# Substitutions in an antibody against an aminopeptidase N domain

The target is an aminopeptidase N C-terminal domain-containing protein from Burkholderiales.

Target sequence: VHVDTFNTVYGNPNRARALVFCFCGANPAQFHAADGSGYSLWAEQVVALDALNPQVAARLARMLERWRAYVPALREPMRGALAAVAGQVGSRDVIEVVRKALG

Starting antibody Fv: VH: EVQLQQSGAEVVRSGASVKLSCTASGFTFSSYLVHWVKQRPEKGLEWIGWIFSSGNTVYVPKFQGKATMTADTSSNTAYLQLSSLTSEDTAVYYCNALQLAGRGLVEYWGQGTLVTVSA VL: DIVMTQSQKFMSTSVGDRVSITCKASQNVDIALAWYQQKPGQSPKLMIYSADFRHTGVPDRFTGSGSGTDFTLTISNMQSEDLADYFCQQIRQLPRTFGAGTKLELK

This is the structural model for those sequences.
């Protein structure tokens, strides 16, 4: 377990974007799992990227901004993940996305 | 119903190691982002780093080599090991868990574990 | 590392007072600033994040303000249960760093 491995993936915008796209966009059933586990992983990635690559973090954060449009079973897990992220991010890019989403 | 229970106070000799634990009840660590904080009266609060659900860690540079964070999902326990103890390591150590899939922003703190390093 | 300075270590106050606790960052942290409350024998408790956003359950008398390098936590109509240490924390960049704290005491 090594910080350099973490920074290599998240510090490279093309690798970080590919990881996010594959997880969030290419596997919607797992991302929207009813137990909220997909949103927990999403939140962890947003927090990690916020410190290293704010633009990619903001792009990832926007994936949950329309949470009110989802079926009721998904709304609360999505809102909860946004709220968790709101207290753990420092970039203006991500803060503005999350604040607007939570309204 | 959700709690973080930390292990009891430790008195340890300079040069030794100690391993602190932080056990969750009412949730699983796989749904939480965990970090540790050191508190000394004169130095205030110091963030040690994160341990992610994958087991990956990020450490503040001064704690690299001093602290080792691990977690055991089967026992819902996070660990902080401190090595090569000196008087500078005498402090209260808190674990913190941020709920990532719950309702709203919720973070839980353990009660803190006092580590006293004797000469 | 970004140094967070709380210039007053102690502040004397009375119930009903308006109290302002300041925090200065050594470089621009935008709005990435949190305030924590800690009572004796207890762990820290998050009060304000993103400089001015009140955490759920925190009374309206707690208000955060500021951006960039200068931040203030204001307690209007101070109550006895508000006597505590208050710490600011920046999360703009790693490592996340705390101020040394300001302790509110009764006159």
């Amino acid at each position: 377990v090594h910080v350099d491995t973490f920074n290599t993936v998240y510090g490279n915008p093309n690798r970080a974007r590919a990881l996010v796209f594959c997880f969030c966009g290419a596997n919607p059933a797992q991302f929207h799992a009813a137990d909220g586990s997909g949103y927990s992983l999403w939140a962890e990635q947003v927090v990690a990227l916020d410190a290293l690559n704010p633009q990619v973090a903001a792009r990832l954060a926007r994936m949950l901004e329309r949470w009110r449009a989802y079926v009721p079973a998904l709304r609360e897990p999505m809102r909860g993940a946004l709220a968790a992220v709101a207290g753990q991010v420092g970039s203006r890019d991500v803060i503005e996305v999350v604040r607007k989403a939570l309204g | 119903e959700v709690q973080l229970q930390q292990s009891g106070a430790e008195v340890v000799r300079s040069g030794a190691s100690v391993k602190l634990s932080c056990t969750a009840s009412g949730f699983t660590f796989s749904s939480y982002l965990v970090h540790w904080v050191k508190q000394r009266p004169e130095k205030g609060l110091e963030w040690i780093g994160w341990i992610f659900s994958s087991g990956n860690t990020v450490y503040v540079p001064k704690f690299q080599g001093k602290a080792t964070m691990t977690a055991d999902t089967s026992s819902n326990t996070a660990y902080l090991q401190l090595s090569s103890l000196t008087s500078e390591d005498t402090a209260v150590y808190y674990c913190n868990a941020l709920q990532l899939a719950g309702r709203g922003l919720v973070e839980y703190w353990g009660q803190g574990t006092l580590v006293t390093v004797s000469a | 590392d970004i140094v967070m300075t709380q210039s007053q270590k102690f502040m004397s106050t009375s119930v009903g007072d308006r109290v302002s606790i300041t925090c200065k960052a050594s470089q621009n942290v935008d709005i990435a600033l949190a305030w924590y409350q800690q009572k004796p024998g207890q762990s820290p408790k998050l009060m304000i994040y993103s400089a001015d956003f009140r955490h759920t359950g925190v009374p309206d008398r707690f208000t955060g303000s500021g951006s960039g390098t200068d931040f203030t936590l204001t307690i209007s109509n101070m109550q006895s249960e508000d006597l505590a240490d208050y710490f600011c924390q920046q999360i703009r960049q790693l490592p996340r760093t705390f101020g040394a704290g300001t302790k509110l005491e009764l006159k």

All structures and effects described here come from computation, not from experiment.

## CDR-H3 and CDR-L3

Round 1 changes H:Ala101 to Leu and H:Gly104 to Val in CDR-H3. (H: and L: mark the heavy and light chains, target residues have no prefix, and each chain is numbered sequentially.) The alanine grazes Gly36 and Ser40, and the glycine grazes Gly80, Ala83 and Ala84. Against the parent, meaning the best design so far, the prediction is worse. The leucine finds no stable partner, and the valine only brushes Arg79. The antibody shifts, pulling H:Phe52 off Phe6 and Ala48, perhaps to accommodate the added bulk.

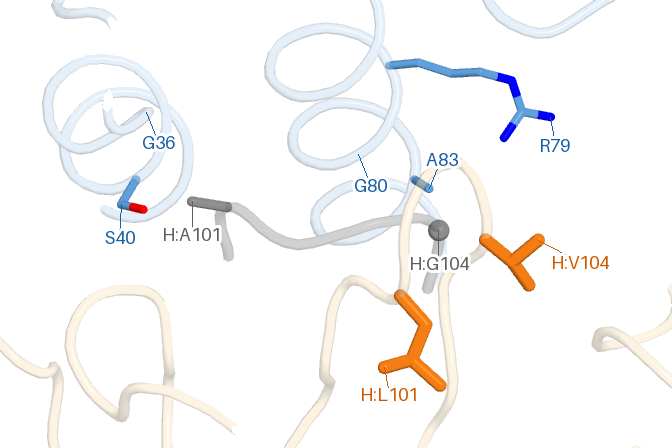
H:Ala101 to Leu and H:Gly104 to Val, with old side chains gray, new ones orange, and target Gly36, Ser40, Arg79, Gly80 and Ala83 blue. These views use one predicted model apiece and draw its polar contacts as dashes; the text goes by what most predictions agree on, which may be fewer bonds.

Round 2 changes L:Ile91 to Arg and L:Arg96 to Lys in CDR-L3. The isoleucine lies against Gln88, Val89 and Gly90, while L:Arg96 hydrogen-bonds to the backbone and side chain of Gln88. The model suggests that the pair lowers affinity. L:Arg91 bonds to the Gly87 backbone, but the lysine hardly reaches Gln88. The new bond probably cannot repay the lost grip around Gln88.

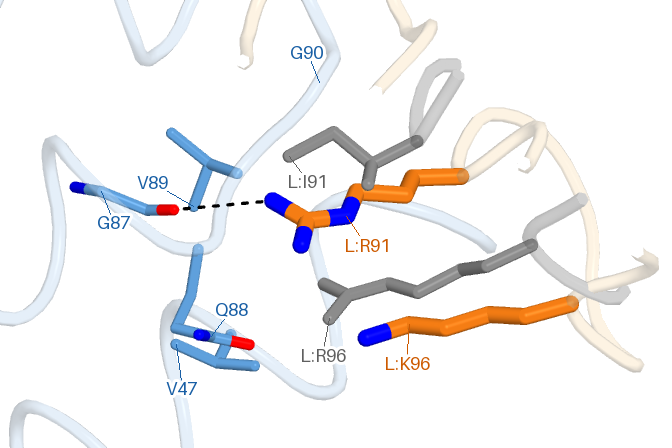
L:Ile91 to Arg and L:Arg96 to Lys, with Gly87, Gln88, Val89 and Gly90.

## CDR-H2 and Glu44

Round 3 changes H:Ser53 to Phe. The serine hydrogen-bonds to Glu44, on a target helix, through both backbone and side chain. By prediction, this may render the antibody a weaker binder. Phenylalanine makes neither bond and only skims Glu44, likely a poor trade beside a carboxylate.

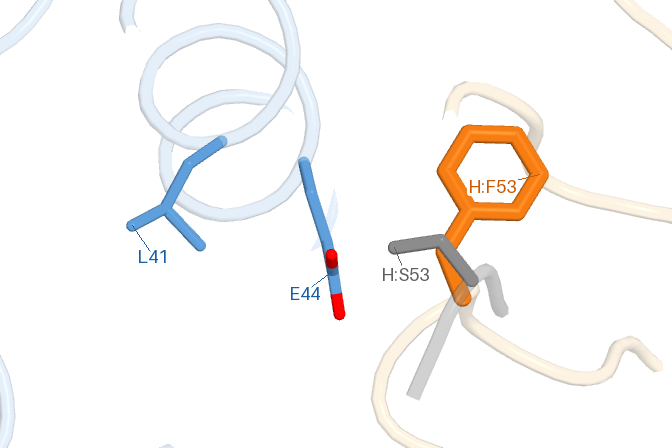
H:Ser53 to Phe, with Leu41 and Glu44.

Round 4 changes the same H:Ser53 to Arg, along with H:Thr57 to Trp. The threonine lightly touches Val1 and Val3. Compared with the parent, the computed result is about equal, so the parent stays. Arginine keeps the backbone bond to Glu44, and tryptophan covers Val1, His2 and Val3, while H:Leu100 leaves Ser40 and Ala43. Gains and losses may cancel.

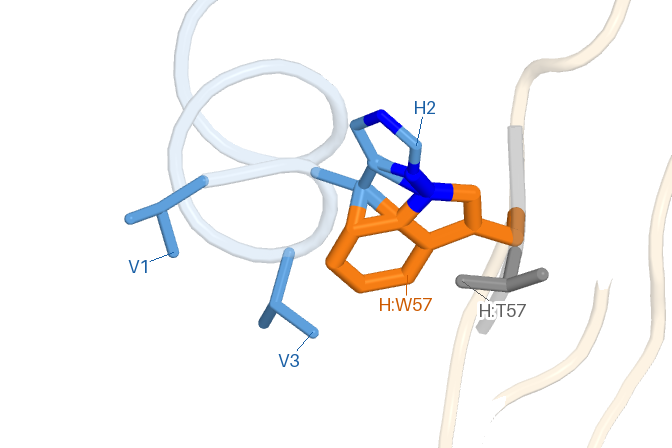
H:Thr57 to Trp, with Val1, His2 and Val3.

## The target from Gly80 to Arg92

Round 5 changes L:Asp30 to Gly in CDR-L1 and L:Tyr49 to Lys in the framework. The aspartate forms a salt bridge with Arg92, and the tyrosine rests on Ala86 and Gly87. The model suggests that affinity ends up far lower. No reliable pose emerges, so contacts cannot explain the drop, though losing a charge pair and an aromatic surface together is a plausible cause.

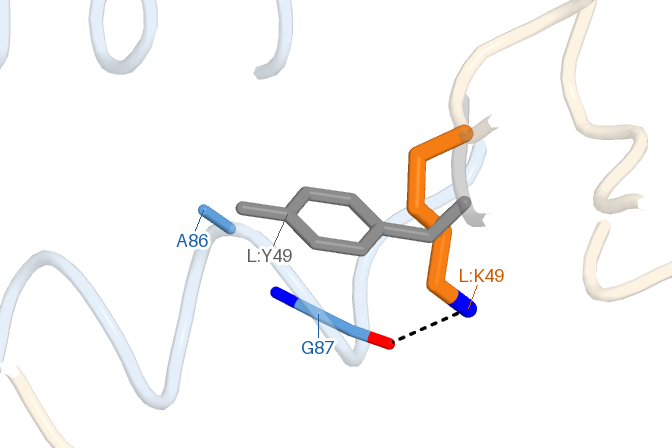
L:Tyr49 to Lys, with Ala86 and Gly87.

Round 6 changes H:Glu107 to Thr in CDR-H3 and L:Arg92 to Gly in CDR-L3. The glutamate just reaches Gln88, and the arginine brushes Gly90 and Ser91. These substitutions are predicted to make binding much weaker. The antibody cannot be placed with confidence, and such faint original contacts do not account for the loss.

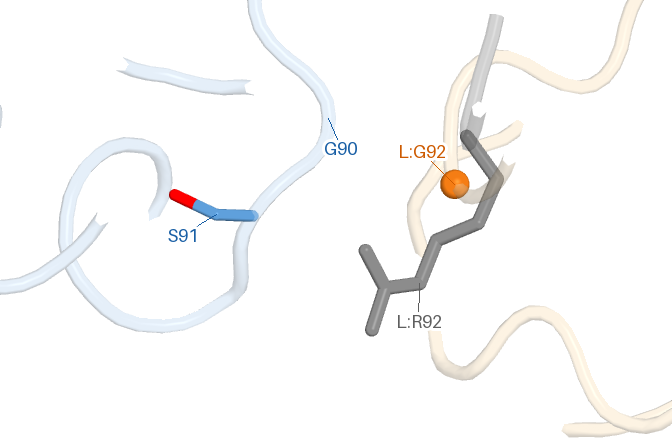
L:Arg92 to Gly, with Gly90 and Ser91.

Round 7 changes H:Leu105 to Gly in CDR-H3, removing a side chain that presses on Ala84 and Gly87. Against the parent, the prediction is better, and this design becomes the new parent. Glycine only grazes Gly80, Ala83 and Ala84, so added contact is not the explanation. A smaller, more flexible residue may let the loop settle more easily against this helix.

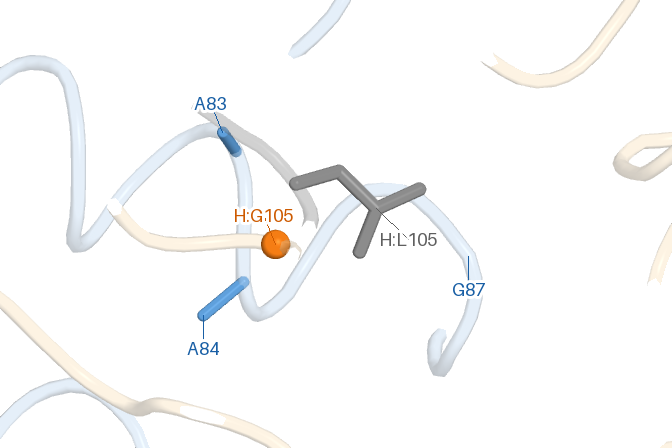
H:Leu105 to Gly, with Ala83, Ala84 and Gly87.

Round 8 changes that lightly touching H:Gly105 to Ala, and L:Leu94 to Gly in CDR-L3, where the leucine sits against Ala51. The model puts affinity far below the parent's. Alanine nestles against Ala83 and Ala84, but L:Gly94 has no lasting contact. H:Ser53 also loses its bonds to Glu44, and L:Ser50 its backbone bond to Arg99. These wider losses probably matter, but neither substitution can be blamed alone.

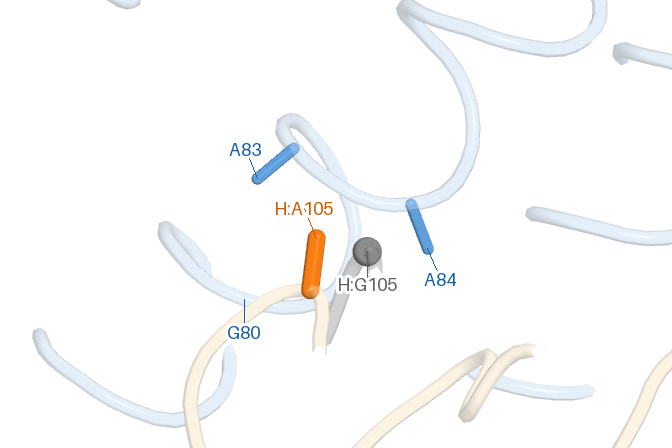
H:Gly105 to Ala, with Gly80, Ala83 and Ala84.

## CDR-H1, CDR-L1 and neighboring CDR-H3

Round 9 changes H:Ser31 to Leu in CDR-H1, where the serine makes glancing contact with Ser40. The antibody is expected to bind about as well as the parent, which is retained. Leucine leans on Ser37, and H:Ala101 now meets Gly36, but these contacts seem too peripheral to matter.

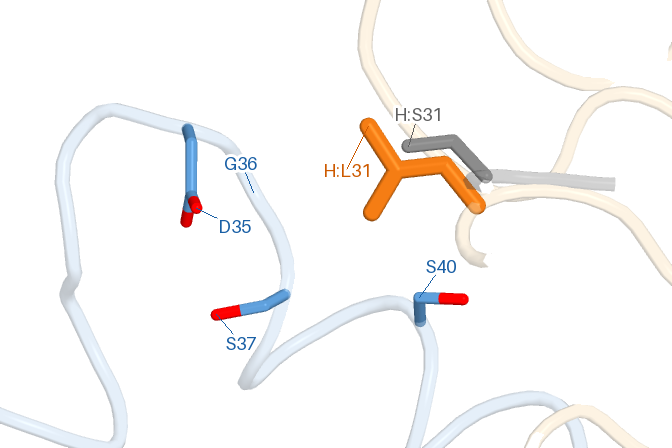
H:Ser31 to Leu, with Asp35, Gly36, Ser37 and Ser40.

Round 10 changes H:Leu98 to Trp in CDR-H3 and L:Ile31 to Trp in CDR-L1. The leucine contacts Ala84 and Gln88, and the isoleucine contacts Ile95. Relative to the parent, the computed outcome is better, and both are carried forward. H:Trp98 spans Ala84, Gly87 and Gln88 and hydrogen-bonds to the Ala84 backbone, while L:Trp31 covers Ile95 and Arg99. H:His35 gains a bond to Gln88, and L:Ser50 gains one to Arg99. Broad rings plausibly suit both the small helix residues and the long arginine, though their separate contributions are unknown.

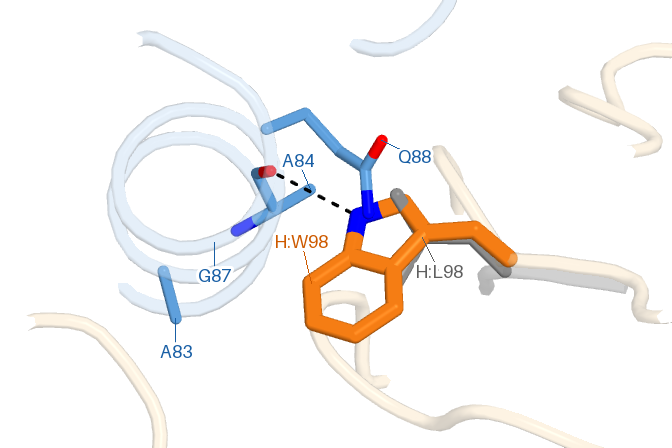
H:Leu98 to Trp, with Ala83, Ala84, Gly87 and Gln88.

Round 11 changes H:Leu33 to Asp in CDR-H1, where the leucine now rests on Gln88. The model suggests that affinity stays about where it was, and the substitution is set aside. Aspartate sits near the like charge of Glu44, and H:Trp98 loses its bond to Ala84. A new backbone bond between H:Gly105 and Gly80 may help compensate.

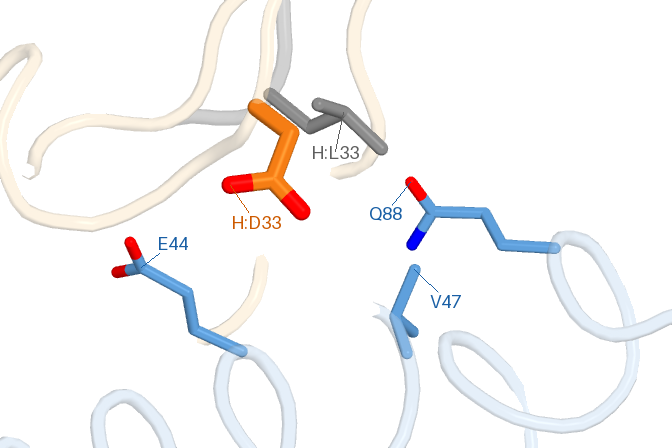
H:Leu33 to Asp, with Glu44, Val47 and Gln88.

Round 12 changes H:Ser31 to Asp, again replacing the serine that skims Ser40. This may leave modelled binding about equally strong, and the parent stands. Aspartate touches Ser40 just as lightly. With both leucine and aspartate tolerated, the position appears to contribute little.

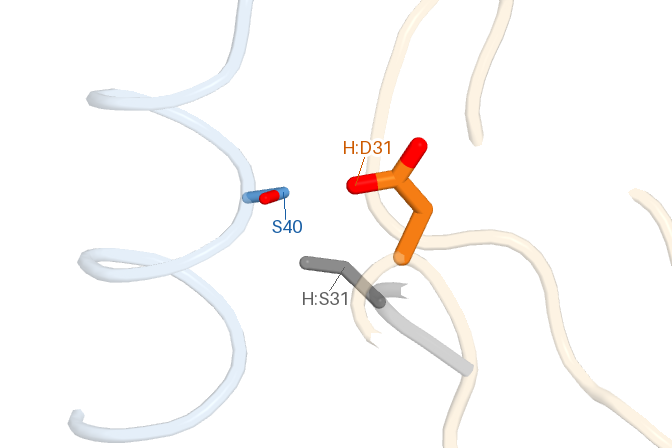
H:Ser31 to Asp, with Ser40.

## The regions around Arg92 and Ser40

Round 13 changes H:Arg103 to His in CDR-H3 and L:Asp30 to Arg. H:Arg103 brushes Arg79 and Gly80, while the aspartate pairs with the target's Arg92. Against the parent, the prediction is worse. Histidine only grazes Glu76 and Gly80. L:Arg30 still lies against Arg92 but brings positive charges together, so repulsion is a likely cause, although this round does not isolate it.

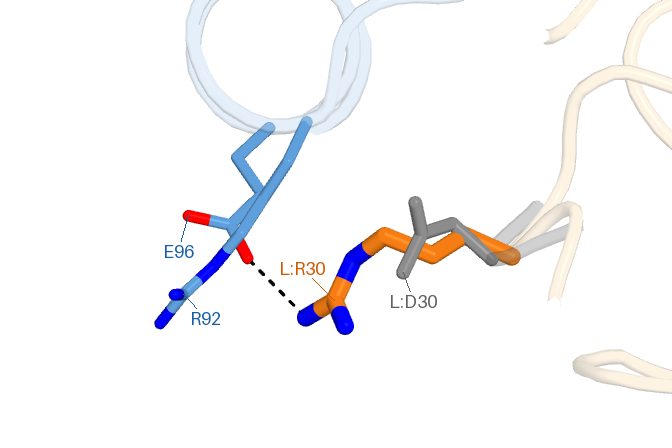
L:Asp30 to Arg, with target Arg92 and Glu96.

Round 14 changes H:Leu100 to Gln in CDR-H3 and L:Arg92 to Thr. The leucine sits against Ala43 and Glu44, and the arginine loosely touches the target's Gly90, Ser91 and Arg92. The model suggests that affinity rises, and both substitutions join the parent. Glutamine hydrogen-bonds to Ser40 and fits against it and Ala81, while threonine bonds to the backbone of Gly90 in a target loop. These gains may outweigh the bonds lost from H:Trp98 to Ala84 and from L:Arg96 to the Gln88 side chain. Removing a positive charge near the target's Arg92 could also help.

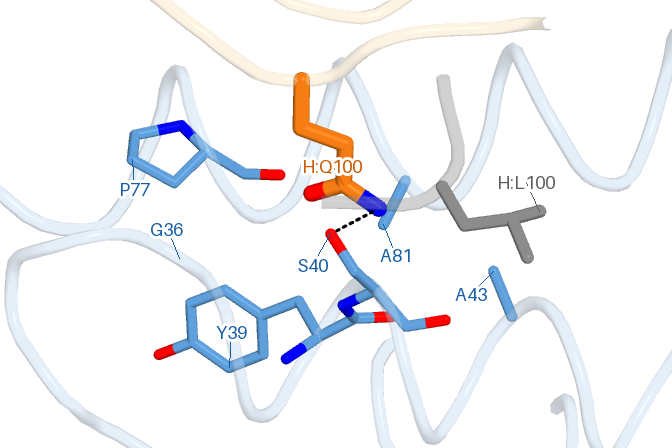
H:Leu100 to Gln, with the old binder laid onto the new pose, alongside Ser40, Ala43 and Ala81.

Round 15 changes L:Asp30 to Gln and, in CDR-L2, L:Asp52 to Thr. The aspartates form salt bridges with Arg92 and Arg99, respectively. The pair is predicted to leave binding about as strong as before and is not adopted. Glutamine still lies against Arg92, and threonine hydrogen-bonds to Arg99, suggesting that neutral polar partners can stand in for these charges.

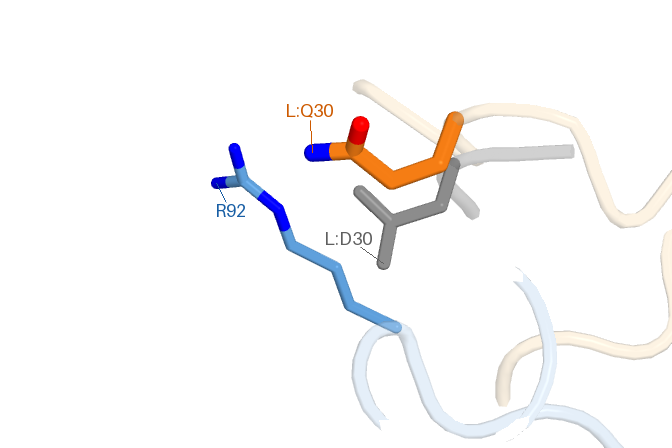
L:Asp30 to Gln, with target Arg92.

## The whole interface

The best design comes from round 14 and is predicted to be far better than the start. It carries H:Leu98 to Trp, H:Leu100 to Gln, H:Leu105 to Gly, L:Ile31 to Trp and L:Arg92 to Thr.

Its sequence: VH: EVQLQQSGAEVVRSGASVKLSCTASGFTFSSYLVHWVKQRPEKGLEWIGWIFSSGNTVYVPKFQGKATMTADTSSNTAYLQLSSLTSEDTAVYYCNAWQQAGRGGVEYWGQGTLVTVSA VL: DIVMTQSQKFMSTSVGDRVSITCKASQNVDWALAWYQQKPGQSPKLMIYSADFRHTGVPDRFTGSGSGTDFTLTISNMQSEDLADYFCQQITQLPRTFGAGTKLELK

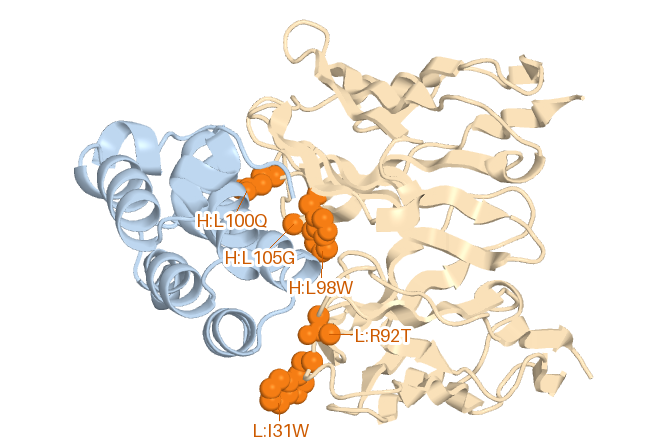
The final complex, with the target pale blue, the binder pale orange and side chains that differ from the start as orange spheres.

Along Ala83 to Gln88, the predictions favor aromatic cover from H:Trp98 and L:Tyr49, with H:Gly105 nearby and Gln88 held by H:His35, L:Ile91 and L:Arg96. They favor L:Trp31 over Ile95 and Arg99, and acidic or neutral polar partners for the target's Arg92 and Arg99. Hydrogen bonds from H:Ser53, H:Gln100 and L:Thr92 suit Glu44, Ser40 and Gly90, respectively, while H:Trp50 and H:Phe52 cover the nonpolar Val47, Ala48 and Phe6. Of the retained substitutions, only H:Gly105 is tested alone.

The predictions disfavor phenylalanine in place of H:Ser53. On the evidence of paired substitutions, they also argue against enlarging H:Ala101 and H:Gly104, disturbing the CDR-L3 contacts with Gln88, facing the target's Arg92 with a positive charge, and replacing L:Asp30, L:Arg92 or L:Leu94 with glycine.